# Mutating a minibinder against a Rhodobacterales lipocalin-like protein

The target is a lipocalin-like domain-containing protein from Rhodobacterales: MCFKPSIALGLSLLCLASPTYSAPDDACNYGTPDAWAQVDATIVGSWQIVHHAGYVIAGPTTMPFPASGDIETMQIEMTSDGRLIGTHPEAPAPIEFIWADEPPWSFEAHAKADGAPAPLLSSTDVESMMGCKVDDLARLIGHSQVTMNGVTMDFTLRLMILGATSIYGIFQTSSIVNGVSVKSWRAVTMTR

The starting design is a 64-residue minibinder: MTEEEREELNFLLDVVYLLVKRAPGGGYSTPQIADRMVRITVVVSDFEREDIEREVALYLERVQ

Predicted structure:
Amino acid sequence: MCFKPSIALGLSLLCLASPTYSAPDDACNYGTPDAWAQVDATIVGSWQIVHHAGYVIAGPTTMPFPASGDIETMQIEMTSDGRLIGTHPEAPAPIEFIWADEPPWSFEAHAKADGAPAPLLSSTDVESMMGCKVDDLARLIGHSQVTMNGVTMDFTLRLMILGATSIYGIFQTSSIVNGVSVKSWRAVTMTR
Amino acid sequence: MTEEEREELNFLLDVVYLLVKRAPGGGYSTPQIADRMVRITVVVSDFEREDIEREVALYLERVQ
Repeated sequence: MCFKPSIALGLSLLCLASPTYSAPDDACNYGTPDAWAQVDATIVGSWQIVHHAGYVIAGPTTMPFPASGDIETMQIEMTSDGRLIGTHPEAPAPIEFIWADEPPWSFEAHAKADGAPAPLLSSTDVESMMGCKVDDLARLIGHSQVTMNGVTMDFTLRLMILGATSIYGIFQTSSIVNGVSVKSWRAVTMTR
Repeated sequence: MTEEEREELNFLLDVVYLLVKRAPGGGYSTPQIADRMVRITVVVSDFEREDIEREVALYLERVQ
């Protein structure tokens, strides 16, 4: 092979001038676990996360939960064995993201109720924006848990990967307090 | 209410505050947090709303 000269010291500016970005080129190609695994490292790094309006369901009562207005930071790291771990300074524990068979909107607790805000984006909205079915997009789910004063509280973050710089998600909380179910739901957006 | 009841209510408020605060989106105003804590606590306990409102206000002053 003559196309590989002694390159050790041959400072090739062309090789250094064209960095390869690992971001997905088309988010609609990663709707299966095998396809997603080819590019899952592209979401590693720092993300701005915004929590939008949602609601809390405490027993029979639904009450609005307004948008916070804050922009927070979430880190996504990949471990040496290939696991995606999310951390947020205010979260109870790190979150491992794994493939989700279901889109974010399958969770019944986001169902519209009188006085509760609708999700920021519907599945139809995402499909219109992206030009493909939600099943063609990568979907992740993560769980975290904390126990305080004998109460176990579950936190679930469901993500739909819209691209290398944009993620739509649903953040859910769930607990049982004195025998009463308390759940919350809100849309999140992650950008960088 | 009795001191024992006050301690029980404040034990419950630790959990309720975590649910409200640890629900994503820190940065709610104190009145927004208080409203959610009161409304959840009314549903999950037998304490009177007036006692809950008072203890929530005191709770939030301590954690600020």

The site consists largely of nonpolar strand residues, bordered by more polar loops. Binder helix 1 lies against target M148, V151, M153 and F155, while helix 2 meets target A58, M63, F65, V177 and V180. The binder loop between them runs past target P66, S68, D70 and E72. Every structure and outcome described here is computed rather than measured.

## V43L

V43L ranks lower than the start, which remains the working design. In helix 2, V43 rests against target A58, but with leucine no reliable pose emerges. Both side chains are nonpolar, so the likely difficulty is leucine's longer reach.

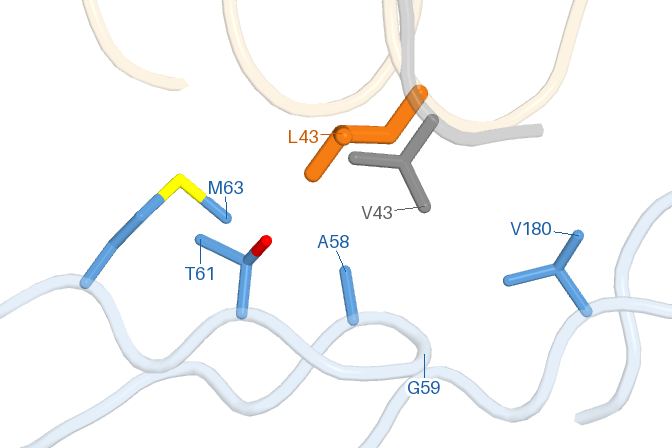
V43L is shown near target A58, T61 and M63, with the old side chain gray, the new one orange and target residues blue. The close-ups each come from a single predicted structure, whose polar contacts are dashed; some don't hold up in repeat predictions, and the text doesn't count them.

## P24M

The calculation favors P24M, and it enters the working design. At the end of helix 1, proline touches target H51, F171 and R186. Methionine lies against target F65 instead and keeps the backbone hydrogen bond to R186. Binder A23 gains its own backbone bond to R186, and binder Y28 bonds to the backbone of target S68. A flexible, nonpolar residue may suit the aromatic ring while letting its neighbors settle.

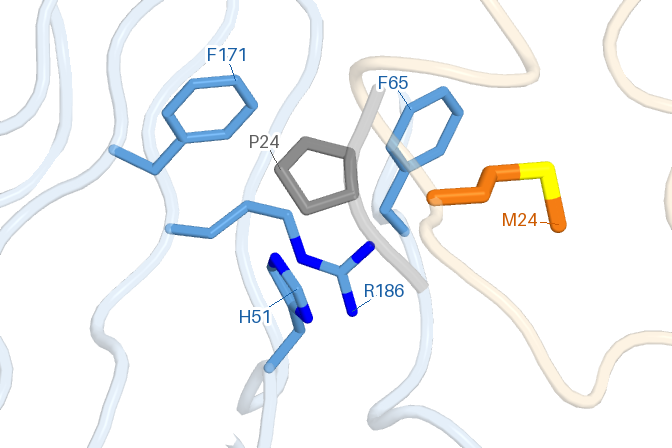
P24M is shown with target H51, F65, F171 and R186.

## L18R + L19R

L18R + L19R is strongly disfavored and is dropped. Both helix 1 leucines contact target M153, and L18 also reaches target M148. With arginines, the binder cannot be placed confidently. Burying charge among methionines is probably costly, although the two mutations cannot be judged separately.

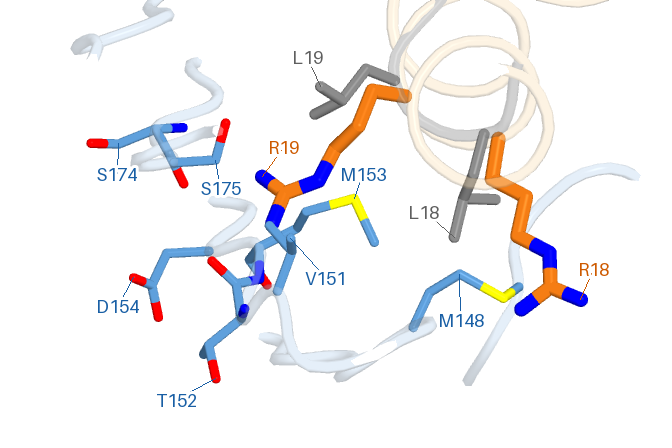
L18R + L19R is laid onto the working design's pose near target M148, V151 and M153.

## I40Y

I40Y ranks far lower, so isoleucine stays. This helix 2 residue sits against target M63, and the tyrosine candidate has no dependable pose. A large ring with a polar tip may not fit between helix and strand.

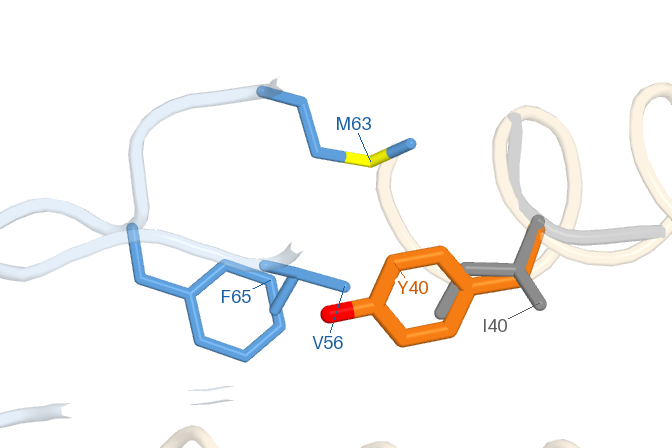
I40Y is overlaid on the working design's pose beside target V56, M63 and F65.

## D14E + I40V

D14E + I40V leaves the ranking about level and is not kept. In helix 1, glutamate preserves aspartate's hydrogen bond to target N149 but loses its contact with target M148. Valine still touches target M63, while binder R36 loses contact with target F65. Position 40 appears to tolerate a smaller aliphatic residue, at least in this pairing.

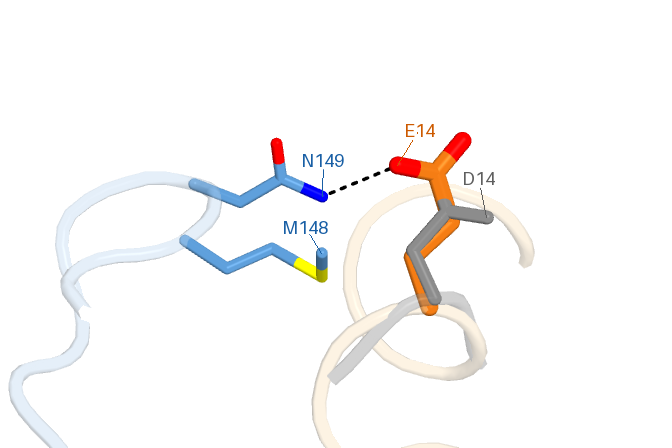
D14E is shown with target M148 and N149.

## M24D

M24D is disfavored by the calculation, and methionine remains. Where methionine contacts target F65 and bonds to R186, aspartate only grazes target H51 and R186. Binder G26 and Y28 lose their hydrogen bonds to target S68, although binder R22 picks up target F171. A short, charged side chain seems a poor substitute for nonpolar packing, even with an arginine nearby.

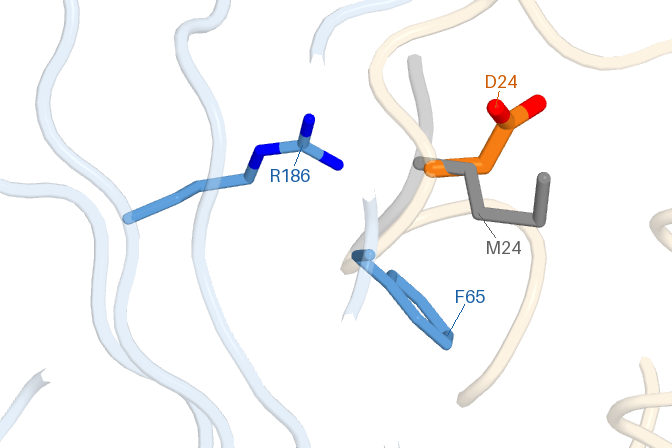
M24D is shown beside target F65 and R186.

## G26N + I40K

With G26N + I40K, the candidate ranks far lower and is set aside. In the working design, the backbone of loop residue G26 bonds to target S68 and E72, and I40 covers target M63. The candidate yields no trustworthy pose. Lysine may put charge into a nonpolar contact, or asparagine may disturb the loop.

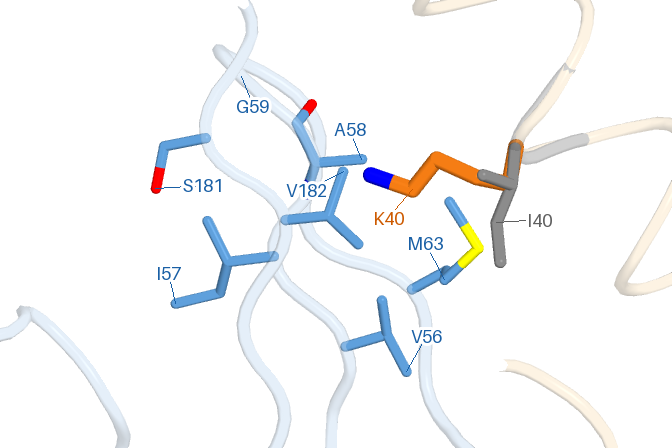
I40K is laid onto the working design's pose near target V56, A58 and M63.

## V15W

V15W ranks lower and is not carried forward. In helix 1, valine nestles against target M148 and V151, whereas tryptophan leaves the binder's placement uncertain. The indole ring is plausibly too bulky here.

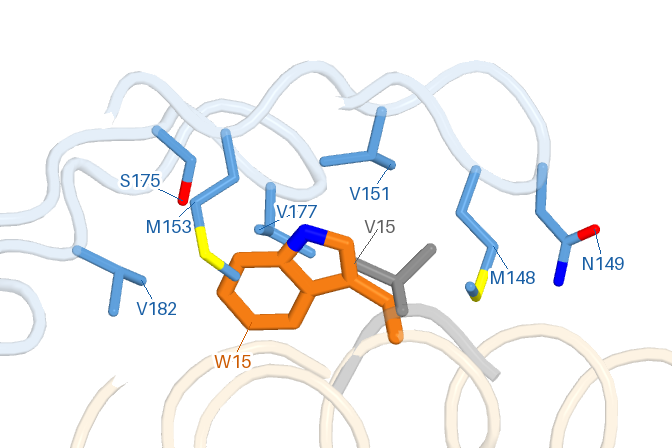
V15W is shown among target M148, V151 and M153.

## F11K + G26P

The calculation strongly favors F11K + G26P, which becomes the working design. In helix 1, lysine gives up phenylalanine's packing against target N149 but retains the backbone hydrogen bond. Proline keeps the bond to target S68 and, lacking an amide hydrogen, rests against target E72 where glycine bonded to it. Binder D14 loses its contacts with target M148 and N149, and binder A23 no longer touches target F65.

The contacts alone do not explain the gain. Proline may stiffen the loop, and lysine may suit a partly exposed position, but neither mutation is tested alone.

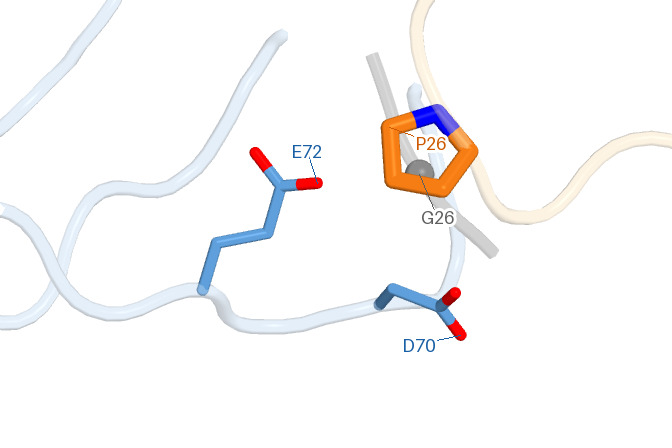
G26P is shown with target D70 and E72.

## L19F

L19F ranks about the same, and leucine is retained. Leucine touches target M153 and V182, and phenylalanine adds target V56, T173, K183 and S184. There seems to be room for a ring, but wider contact brings no predicted advantage.

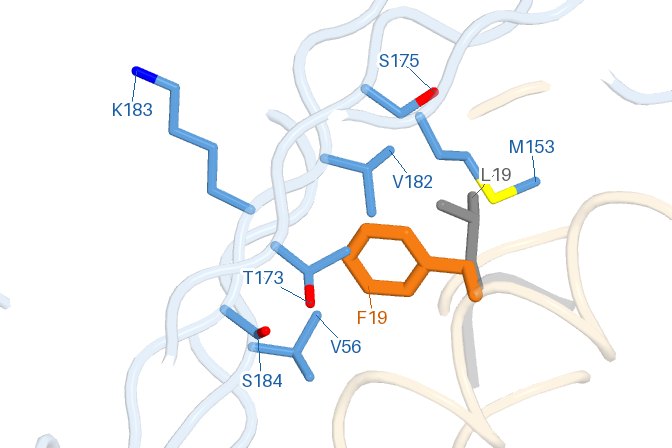
L19F is shown among target V56, M153, T173, V182 and S184.

## Q32E

Q32E ranks higher and joins the working design. Both glutamine and glutamate at this helix 2 position merely brush target P66, so direct contacts do not account for the result. The added charge might act within the binder itself.

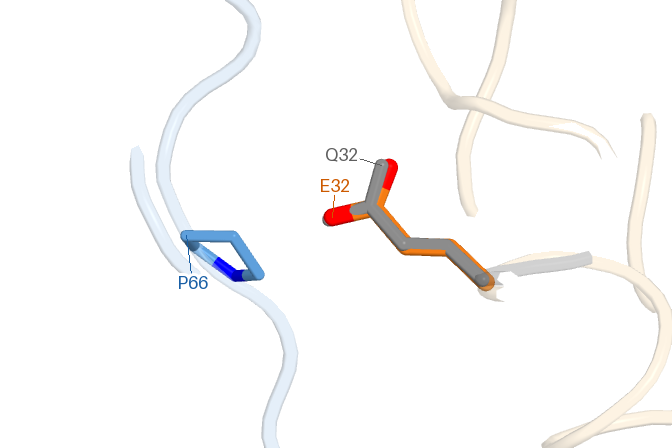
Q32E is shown near target P66.

## R22Q

R22Q is neither favored nor disfavored, so the working design is unchanged. Either residue in helix 1 hydrogen bonds to the backbone of target E90 and lies against target P92 and F155. These interactions apparently do not require a positive charge.

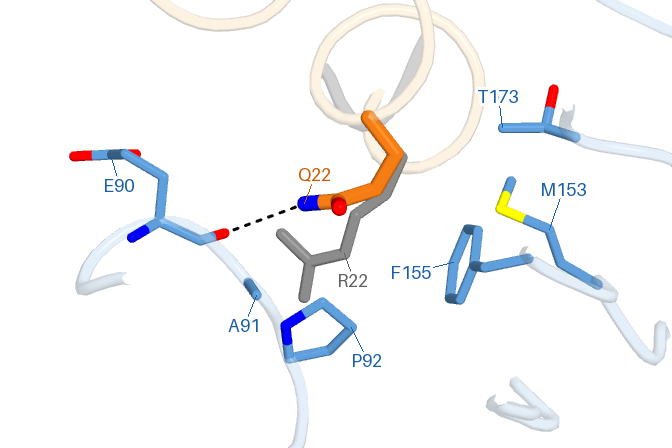
R22Q is shown with target E90, P92 and F155.

## P31E + T41A

P31E + T41A makes little difference to the ranking and is not adopted. Neither helix 2 position has a lasting contact with the target before or after mutation, which is consistent with the neutral outcome.

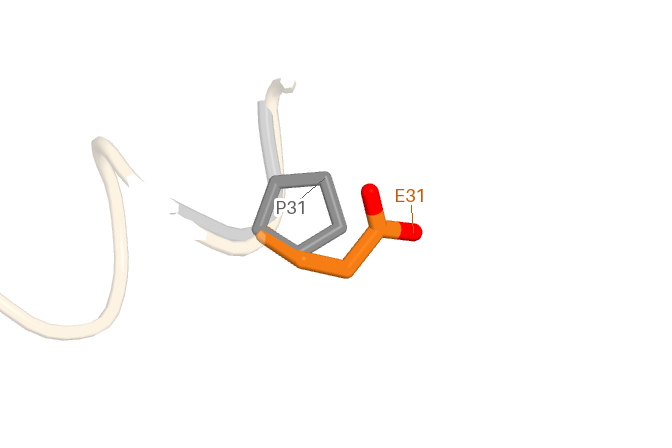
P31E is shown with no target residue close enough to draw.

## M24W

M24W is strongly disfavored, leaving methionine in place. Tryptophan keeps both the contact with target F65 and the backbone bond to target R186. Elsewhere, binder D14 regains its bond to target N149, and binder L19 loses target V182. These modest changes do not explain so large a drop, though the rigid ring may be hard to accommodate.

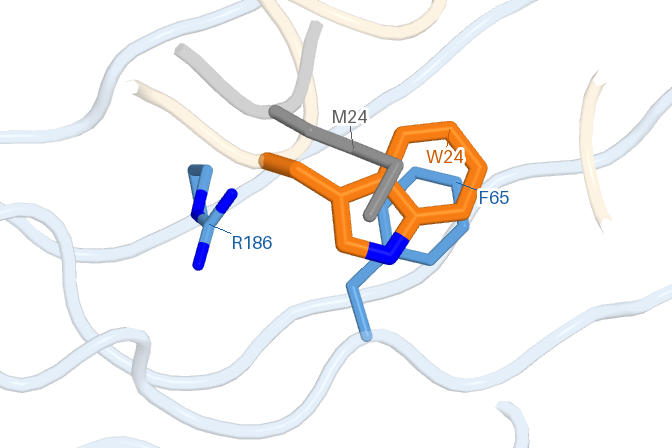
M24W is shown beside target F65 and R186.

## R22Q + R36M

R22Q + R36M ranks higher and is adopted. In helix 2, R36 hydrogen bonds to the backbone of target P64, whereas methionine settles against target V56, M63 and F65. Q22 keeps arginine's contacts and adds a backbone bond to target R186, as binder M24 loses its own. Binder P26 gains target H51, while binder L19 and Y28 lose packing against target V182 and P66, respectively.

Because R22Q alone is neutral on the same background, the gain probably comes from methionine covering this nonpolar patch, either by itself or together with glutamine.

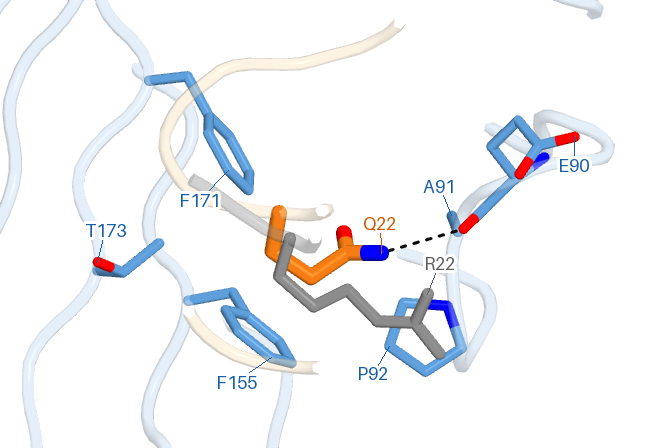
R22Q is shown among target E90, P92, F155 and F171.

## The final design

This last working design is the best overall and ranks far higher than the start. It carries F11K + R22Q + P24M + G26P + Q32E + R36M, and its interface is predicted with confidence.

Final sequence: MTEEEREELNKLLDVVYLLVKQAMGPGYSTPEIADMMVRITVVVSDFEREDIEREVALYLERVQ

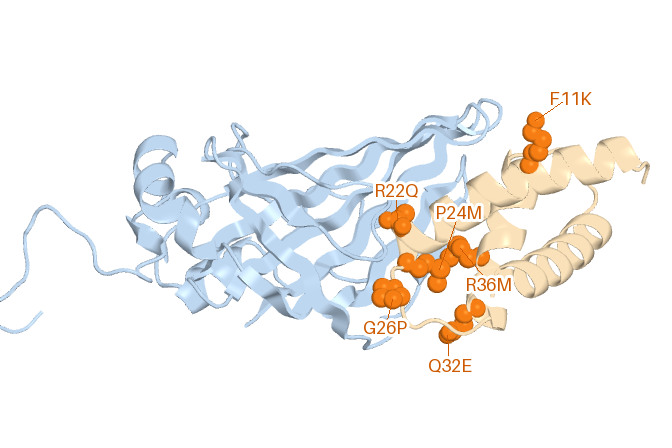
The whole final complex is shown with the target pale blue, the binder pale orange and side chains that differ from the start as orange spheres.

## What this target wants from a binder

The predictions favor moderately sized nonpolar side chains against the target's strands. On helix 1, V15, L18 and L19 cover target M148, V151 and M153, and M24 meets target F65. On helix 2, M36 and I40 cover target V56 and M63, with R39 also against M63. Binder V43 meets target A58, and binder V44 meets target V177 and V180.

Around this core, the modelled hydrogen bonds rely on backbone atoms. They join binder K11 to target N149, binder Q22 and A23 to target R186, binder P26 and Y28 to target S68, and binder V44 to target N178. Either glutamine or arginine serves at position 22. Lysine at 11 and proline at 26 are favored as a pair, and glutamate is favored at 32.

The calculation argues against extra bulk at binder positions 15, 40 and 43, and against aspartate or tryptophan at 24. Charge at 18, 19 or 40 also looks best avoided, though that evidence comes from paired mutations. Position 19 accepts phenylalanine without benefit, so matching the size and chemistry of each patch appears to matter more than adding contacts.